Student: The target is ribosomal protein eL14 from Ignicoccus hospitalis: MPAIEVGRVCVIIAGRRAGKKCVIVDLIDDKFVLVTGPKELNGVKRRRMNIKHLEPLDKKVEIEKGADDAKVLEAIRQAGLEEFMKEEVKPELPVPPSLGAYL

The starting binder is an antibody Fv, numbered sequentially along each chain: VH: QVQLQQWGAGLLKPSETLSLTCAVYGGSFIAAILSWIRQPPGKGLEWIGEIADNGITNYNPSLKSRVTMSVDTSKNQFSLKVSSVTAADTAVYFCARRRVFFPESDVWGKGTTVTVSS VL: QSVLTQPPSASGTPGQRVSISCSGSSSNIGRYSVWWYQQLPGTAPKLLIFRNNERPSGVPDRFSGSKSGTSASLAISGLRSEDEADYYCAAWDDSLNMEVFGTGTKVTVL

Structure prediction before any mutation:
């Protein structure tokens, strides 16, 4: 498993944003991190997220802790990941009714 | 690396209830499908059913009246009960976890042999 | 009777190509992705192919899958002795509202 750390690219795996990608910008505590898509790139607003709702990928961008969305977007472009961050991960069909409320 | 460990009673008399448990190590079952599959000696695979972390289930129609699954998210465990067993329930029972966003992460337990005496 | 039908066996010599068919219907393979599992003797099934033709990390590229209509096929190129196993296709079935497995194919390396 790739490390949960500043600059880590993740897939969101629960909630209304499930399937979308984000970057970890800060570590809040042992359960929560601050993430952003950023919104202008893929609609994922800067917000706190439970680490359990994230799948870390083997991709990072170079940012400082707490970087604003403009700096995050710049780092995404420098890493060549702009199109990757826009691509949604689609769930495998059929999605069981137990999971349908989040997708 | 995700691993599934499973346990439960392997020798039963007819009419007893089969009870098996599966624990997920090194991974989450958020957005996951947790399932049980069985394989009678020398035969193919039969899907028993599935459960999600919120406790909602879907069972094989031919077994539905005898099957109950449950999940304990605090322990990362899920369980199977099959009531009123007969010799036809003799099989190796596998647990499995699949993640809907990462289907390539499909993983199975090593199996539990269940024998129902005659 | 199984909803997905496979030949009971297939064989080849080292280096040959072996193909395994999986015959389904419009309620399963016609609508949903086909999965393939390898089961080595005495072990649990292991995912070999997902989404018709994709390989998980660690599965050699000599394993390939395809799907046409209501049928699917697994091919093993460059056959090796370690490929001797049982192979199962799987897919969701709408009419039964469950996962269905193929009848299984025993591959023997001669």
């Amino acid at each position: 498993m790739p490390a949960i750390e500043v600059g880590r690219v993740c897939v969101i795996i629960a909630g209304r944003r499930a399937g979308k990608k984000c970057v970890i910008v800060d570590l809040i505590d042992d359960k929560f991190v601050l993430v952003t898509g950023p919104k202008e790139l893929n609609g994922v607003k800067r917000r706190r997220m439970n680490i359990k709702h994230l799948e870390p990928l083997d991709k990072k961008v170079e940012i400082e802790k707490g970087a604003d969305d403009a700096k995050v977007l710049e780092a995404i472009r420098q890493a060549g990941l702009e199109e990757f961050m826009k691509e949604e991960v689609k769930p495998e069909l059929p999605v069981p009714p137990s999971l349908g409320a989040y997708l | 690396q995700v691993q599934l460990q499973q346990w439960g009673a392997g020798l039963l008399k007819p009419s007893e209830t089969l009870s098996l448990t599966c624990a997920v190590y090194g991974g989450s079952f958020i957005a996951a499908i947790l399932s049980w599959i069985r394989q009678p000696p020398g035969k193919g695979l039969e899907w028993i059913g599935e459960i999600a972390d919120n406790g909602i289930t879907n069972y094989n129609p031919s077994l539905k009246s005898r099957v109950t699954m449950s999940v304990d998210t605090s322990k990362n465990q899920f369980s199977l009960k099959v009531s009123s067993v007969t010799a036809a329930d003799t099989a190796v029972y596998f647990c499995a976890r699949r993640r809907v966003f990462f289907p390539e992460s499909d993983v199975w337990g090593k199996g539990t042999t269940v024998t129902v005496s005659s | 009777q199984s909803v997905l039908t496979q030949p009971p066996s297939a064989s080849g010599t080292p280096g040959q190509r072996v193909s395994i068919s999986c015959s389904g219907s419009s309620s399963n393979i016609g609508r949903y992705s086909v999965w393939w599992y390898q089961q080595l003797p005495g072990t649990a099934p292991k995912l070999l192919i997902f989404r018709n033709n994709e390989r998980p990390s660690g599965v050699p590229d000599r394993f390939s899958g395809s799907k046409s209509g209501t049928s699917a096929s697994l091919a093993i190129s460059g056959l090796r002795s370690e490929d001797e196993a049982d192979y199962y296709c799987a897919a969701w079935d709408d009419s039964l509202n469950m996962e269905v497995f193929g009848t299984g194919t025993k591959v023997t390396v001669l």

Where do they meet?

Tutor: The heavy CDR3 loop lies against target V11, I13, A18, G19, E55 and V89 to E92. The light chain meets target E92 and P94, while heavy CDR1 reaches target I13 and P96, and heavy CDR2 target S98. Every effect is judged from a predicted complex, so structures and outcomes alike are computed, not measured.

Student: Light Y32, in CDR1, rests on target P94. Does Y32→V damage binding?

Tutor: It does; predicted binding suffers badly, and the binder has no reliable placement. Aromatic rings stack well on proline, and valine is probably too short to substitute.

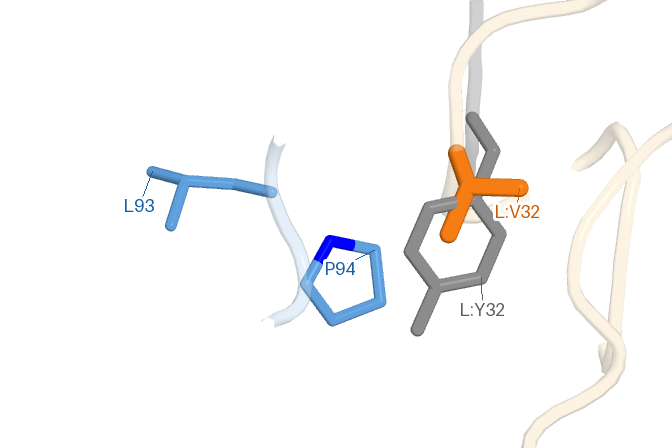
Light Y32→V near target L93 and P94, with the old side chain gray, the new one orange and target residues blue. Here and below, any dashes link polar atoms that lie close in one sampled model; the description keeps to bonds found in a majority of the models.

Student: Heavy A32 grazes target L99, heavy I33 touches target P96, and heavy R99 forms a salt bridge with target E55. Is heavy A32→F/I33→W/R99→M worse than the running best?

Tutor: Yes, it is predicted to be far worse, with no dependable pose. Losing the charge pair or crowding CDR1 could be responsible, but this design cannot separate them.

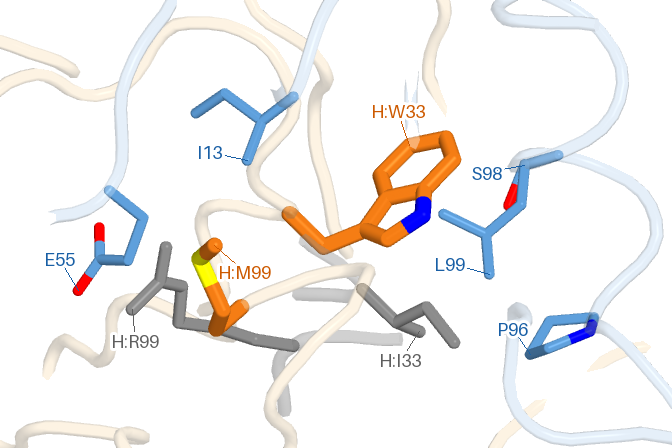
Heavy I33→W/R99→M with target I13, E55, P96, S98 and L99.

Student: Light W92, in CDR3, lies against target P94. Does W92→F strengthen the hold?

Tutor: No, predicted binding stays roughly where it was. Phenylalanine touches target P94 and P97, so a smaller ring seems sufficient, though light S33 loses its hydrogen bond to target E92. The swap is not kept.

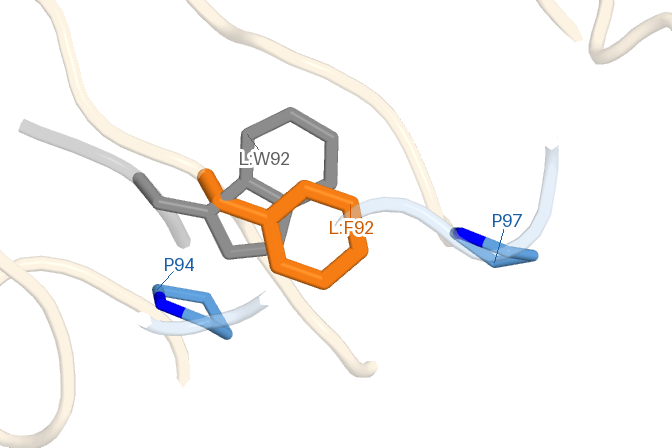
Light W92→F beside target P94 and P97.

Student: Heavy F101, in CDR3, nestles among target I13, A18, G19, V89, K90, P91 and L103. Is F101→I harmful or helpful?

Tutor: Very harmful, the prediction suggests, and no convincing complex emerges. Isoleucine is also hydrophobic, so this pocket probably needs the ring's size and flat shape.

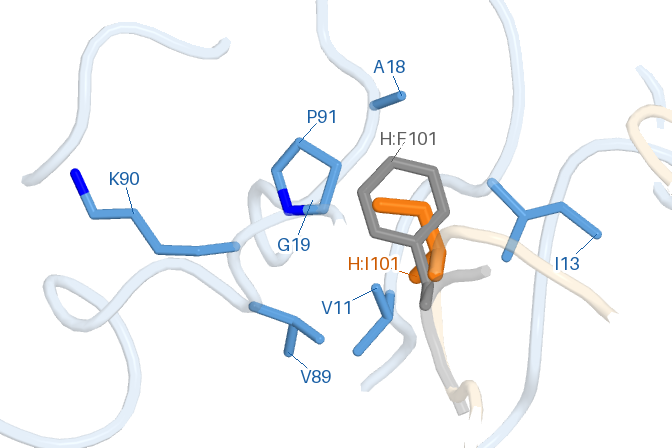
Heavy F101→I among target I13, A18, G19, V89 and P91.

Student: Light E99, in CDR3, has no consistent contact with the target. Is E99→W likely to be harmful?

Tutor: No, likely neutral. Tryptophan finds no steady partner either, which may explain why such different chemistry matters so little. The starting design remains the running best.

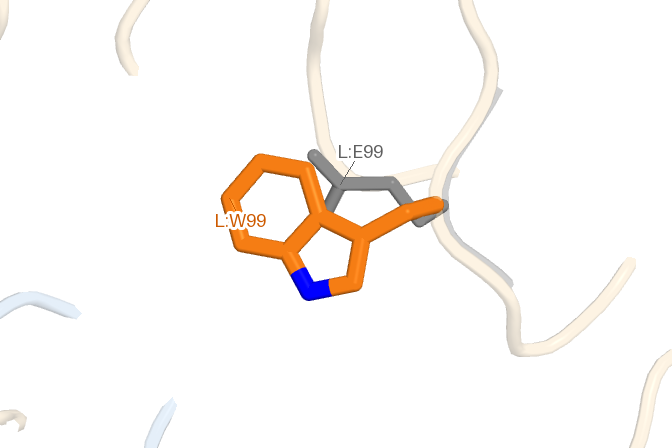
Light E99→W, with no target residue close enough to draw.

Student: Back to light Y32 and its contact with target P94. Assess whether Y32→E damages binding.

Tutor: It does; modelled binding suffers. Glutamate touches target L93 instead, and heavy V100 loses its backbone hydrogen bond to target E92. A charged group seems a poor replacement for a ring on this nonpolar stretch.

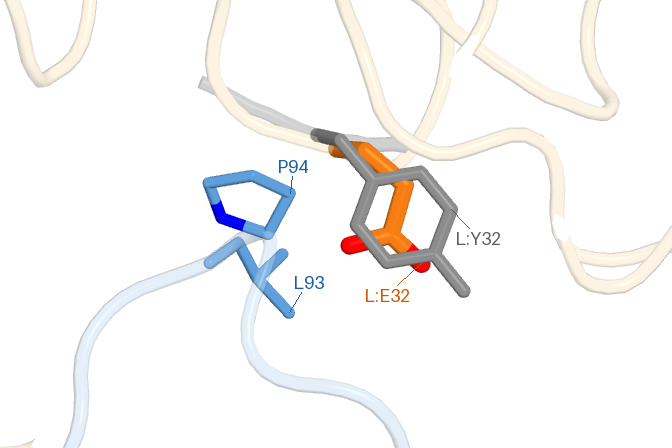
Light Y32→E beside target L93 and P94.

Student: Heavy I30, in CDR1, leans on target I13. Is the I30→W variant worse than the running best?

Tutor: Yes, it is computed to be worse. Tryptophan contacts target K52 and Y102 in place of I13. It may be too bulky for the original hydrophobic fit, and the new contacts apparently don't compensate.

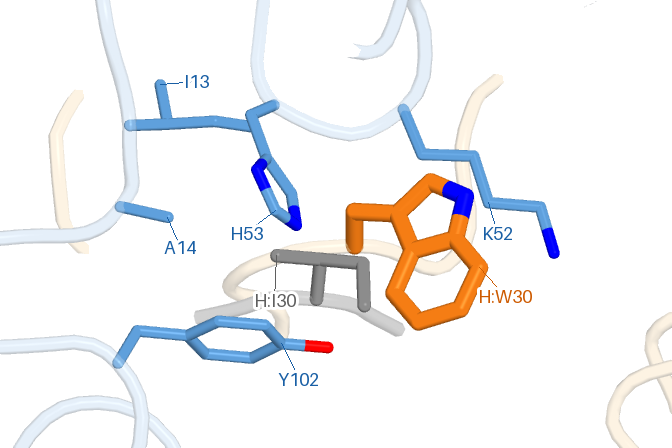
Heavy I30→W with target I13, A14, K52, H53 and Y102.

Student: Heavy P103, in CDR3, sits against target E92. Does P103→Y strengthen the binder's grip?

Tutor: No, predicted binding gets much weaker, and the pose is uncertain. Proline may hold the loop in shape, or tyrosine may simply lack room.

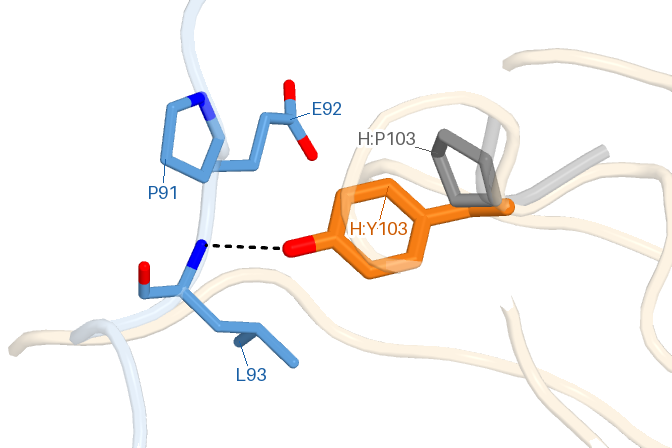
Heavy P103→Y near target P91, E92 and L93.

Student: Light R31, in CDR1, makes no steady target contact. Is R31→A harmful or helpful?

Tutor: Neither, by the prediction, and the swap is not kept. Alanine makes no lasting contact either, so the arginine appears dispensable.

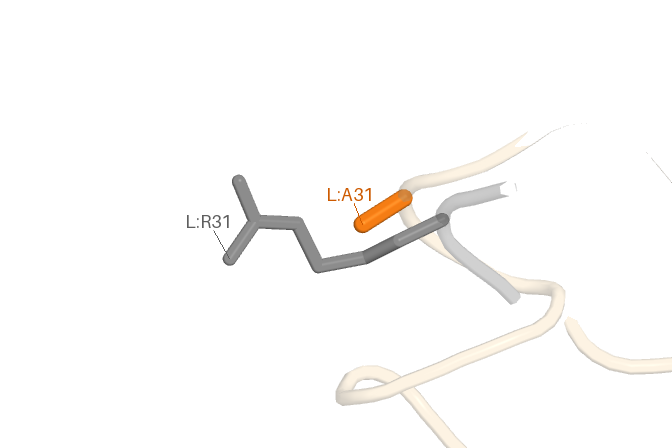
Light R31→A, with no target residue near enough to show.

Student: Heavy V100 touches target P91 and L99 and bonds backbone to backbone with target E92. Heavy F101 fills its pocket, and light W92 meets target P94. Is heavy V100→H/heavy F101→D/light W92→M likely to be harmful?

Tutor: Yes, likely severely harmful, and the prediction leaves no trustworthy contacts to read. Burying aspartate in a hydrophobic pocket is a plausible cost, but any of the three swaps could contribute. The starting design stays the running best.

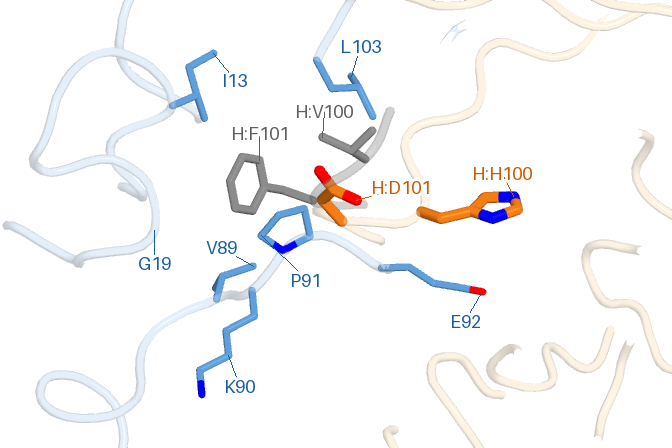
Heavy V100→H/F101→D with target I13, G19, V89, P91 and E92.

Student: Heavy D53, in CDR2, has no stable partner on the target. Does D53→E damage binding?

Tutor: It doesn't; predicted binding improves. Glutamate forms a hydrogen bond with target Y102. The charge is unchanged, so the extra methylene probably supplies the necessary reach. This becomes the running best.

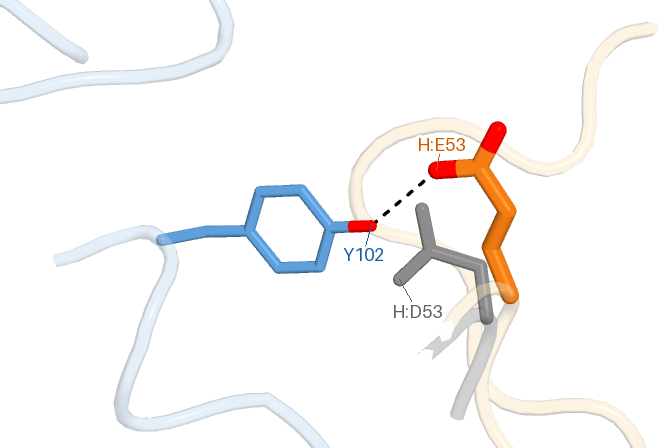
Heavy D53→E beside target Y102.

Student: Heavy A52 contacts target S98 and L99, light S33 hydrogen-bonds to target E92, and light W92 covers target P94. Is heavy A52→S/light S33→N/light W92→F worse than the running best?

Tutor: No, it is predicted to be better, and all three swaps are carried forward. Heavy S52 only brushes target P96 and S98, light N33 both bonds to and packs against target E92, and light F92 stays on target P94. Asparagine's fuller contact may help, but only light W92→F has appeared alone, with little effect, so the credit stays unassigned.

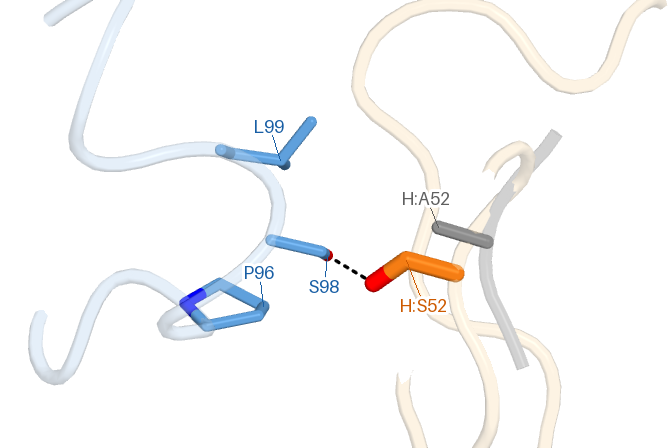
Heavy A52→S near target P96, S98 and L99.

Student: Heavy A32 and I56 now lack steady contacts, while heavy F101 still occupies its pocket. Does heavy A32→W/I56→H/F101→V strengthen the hold?

Tutor: No, computed binding gets far weaker, with no settled pose. Removing the pocket's ring is a likely cause, given heavy F101→I, though the other swaps may add to it.

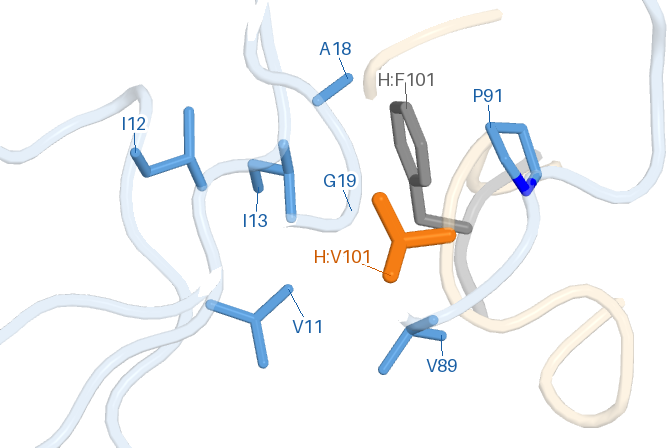
Heavy F101→V among target V11, I13, A18, G19, V89 and P91.

Student: Light E99 still has no regular partner. Is E99→V harmful or helpful?

Tutor: Neither, according to the prediction, so glutamate stays. Valine also makes no lasting contact, consistent with a position outside the interface.

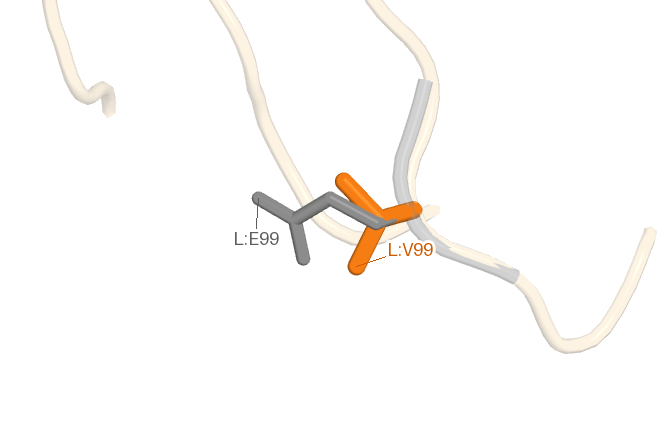
Light E99→V, with no target residue within drawing distance.

Student: Heavy V100 touches target P91, P96 and L99 and bonds to the target E92 backbone. Heavy F101 sits in the pocket, and heavy P103 against target E92. Is heavy V100→W/F101→M/P103→A likely to be harmful?

Tutor: Yes, likely very harmful; the binder cannot be placed with confidence. The loop's bulk, aromatic packing and stiffness all change together, and any of these might spoil its fit.

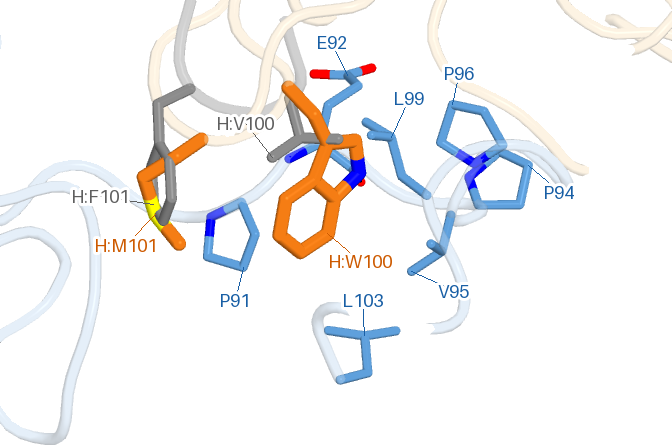
Heavy V100→W/F101→M with target P91, E92, P94, P96 and L99.

Student: Heavy A32 has no steady contact, heavy I33 rests on target P96, and heavy R99 pairs with target E55. Assess whether heavy A32→L/I33→K/R99→N damages binding.

Tutor: It does; predicted binding suffers greatly. Heavy L32 skims target P96, while heavy K33 keeps that proline contact and bonds to the backbone of target P94. Heavy N99 scarcely reaches target I13 and E55. The lost salt bridge is a reasonable suspect, though it isn't isolated.

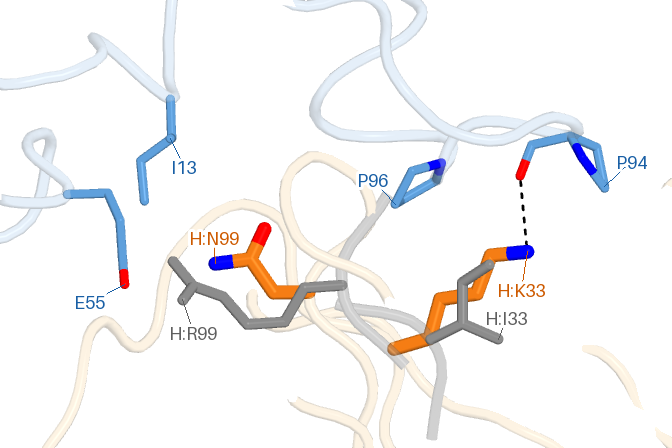
Heavy I33→K/R99→N with target I13, E55, P94 and P96.

Student: Now take heavy R99 alone, with its bridge to target E55. Is the R99→K variant worse than the running best?

Tutor: No, it is predicted to be slightly better, and it is kept. Lysine preserves the salt bridge, and heavy F102 gains a contact with target L57. The slimmer charged group may give that ring room to settle.

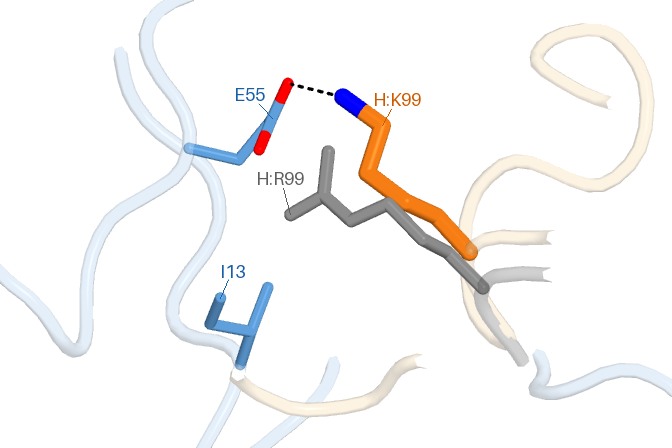
Heavy R99→K beside target I13 and E55.

Student: Heavy F102, in CDR3, lies across target V11, E55 and L57. Does F102→K strengthen binding?

Tutor: No, modelled binding gets much weaker. Lysine touches target E55 without forming a salt bridge and loses target V11 and L57. Despite the nearby acid, this spot seems to need hydrophobic cover.

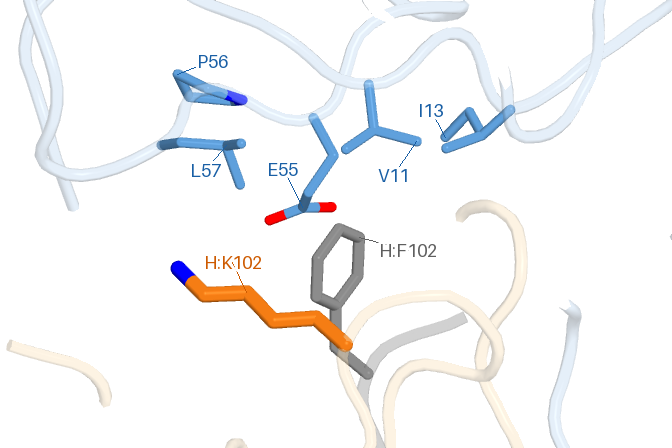
Heavy F102→K with target V11, I13, E55, P56 and L57.

Student: Which design is best overall?

Tutor: The one carrying heavy A52→S/D53→E/R99→K and light S33→N/W92→F. It is predicted to bind far better than the start, with a confidently modelled interface.

Its sequence is: VH: QVQLQQWGAGLLKPSETLSLTCAVYGGSFIAAILSWIRQPPGKGLEWIGEISENGITNYNPSLKSRVTMSVDTSKNQFSLKVSSVTAADTAVYFCARRKVFFPESDVWGKGTTVTVSS VL: QSVLTQPPSASGTPGQRVSISCSGSSSNIGRYNVWWYQQLPGTAPKLLIFRNNERPSGVPDRFSGSKSGTSASLAISGLRSEDEADYYCAAFDDSLNMEVFGTGTKVTVL

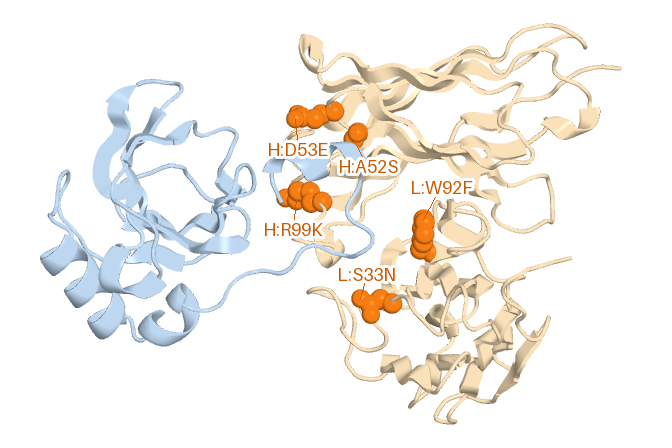
The final complex, with the target pale blue, the binder pale orange and side chains that differ from the start as orange spheres.

Student: What does this target want from a binder?

Tutor: The predictions favor a heavy CDR3 with two aromatic rings: heavy F101 in the pocket around target I13, V89 and P91, and heavy F102 over target V11 and L57. The best design also keeps heavy V100 and P103 alongside them, with a positive charge at heavy 99 facing target E55, where lysine has a slight edge.

Around that core, they favor rings at light 32 and 92 against target P94, isoleucine over tryptophan at heavy 30, and glutamate over aspartate at heavy 53, although its bond to target Y102 is not among the final contacts. Target E92 is held by light N33, W35 and R51, the last two never varied.

They disfavor replacing the rings at heavy 101, heavy 102 or light 32 with smaller or charged side chains, and adding bulk at heavy 30 or 103. Swaps at light 31 and 99, which lack steady target contacts, are expected to change little.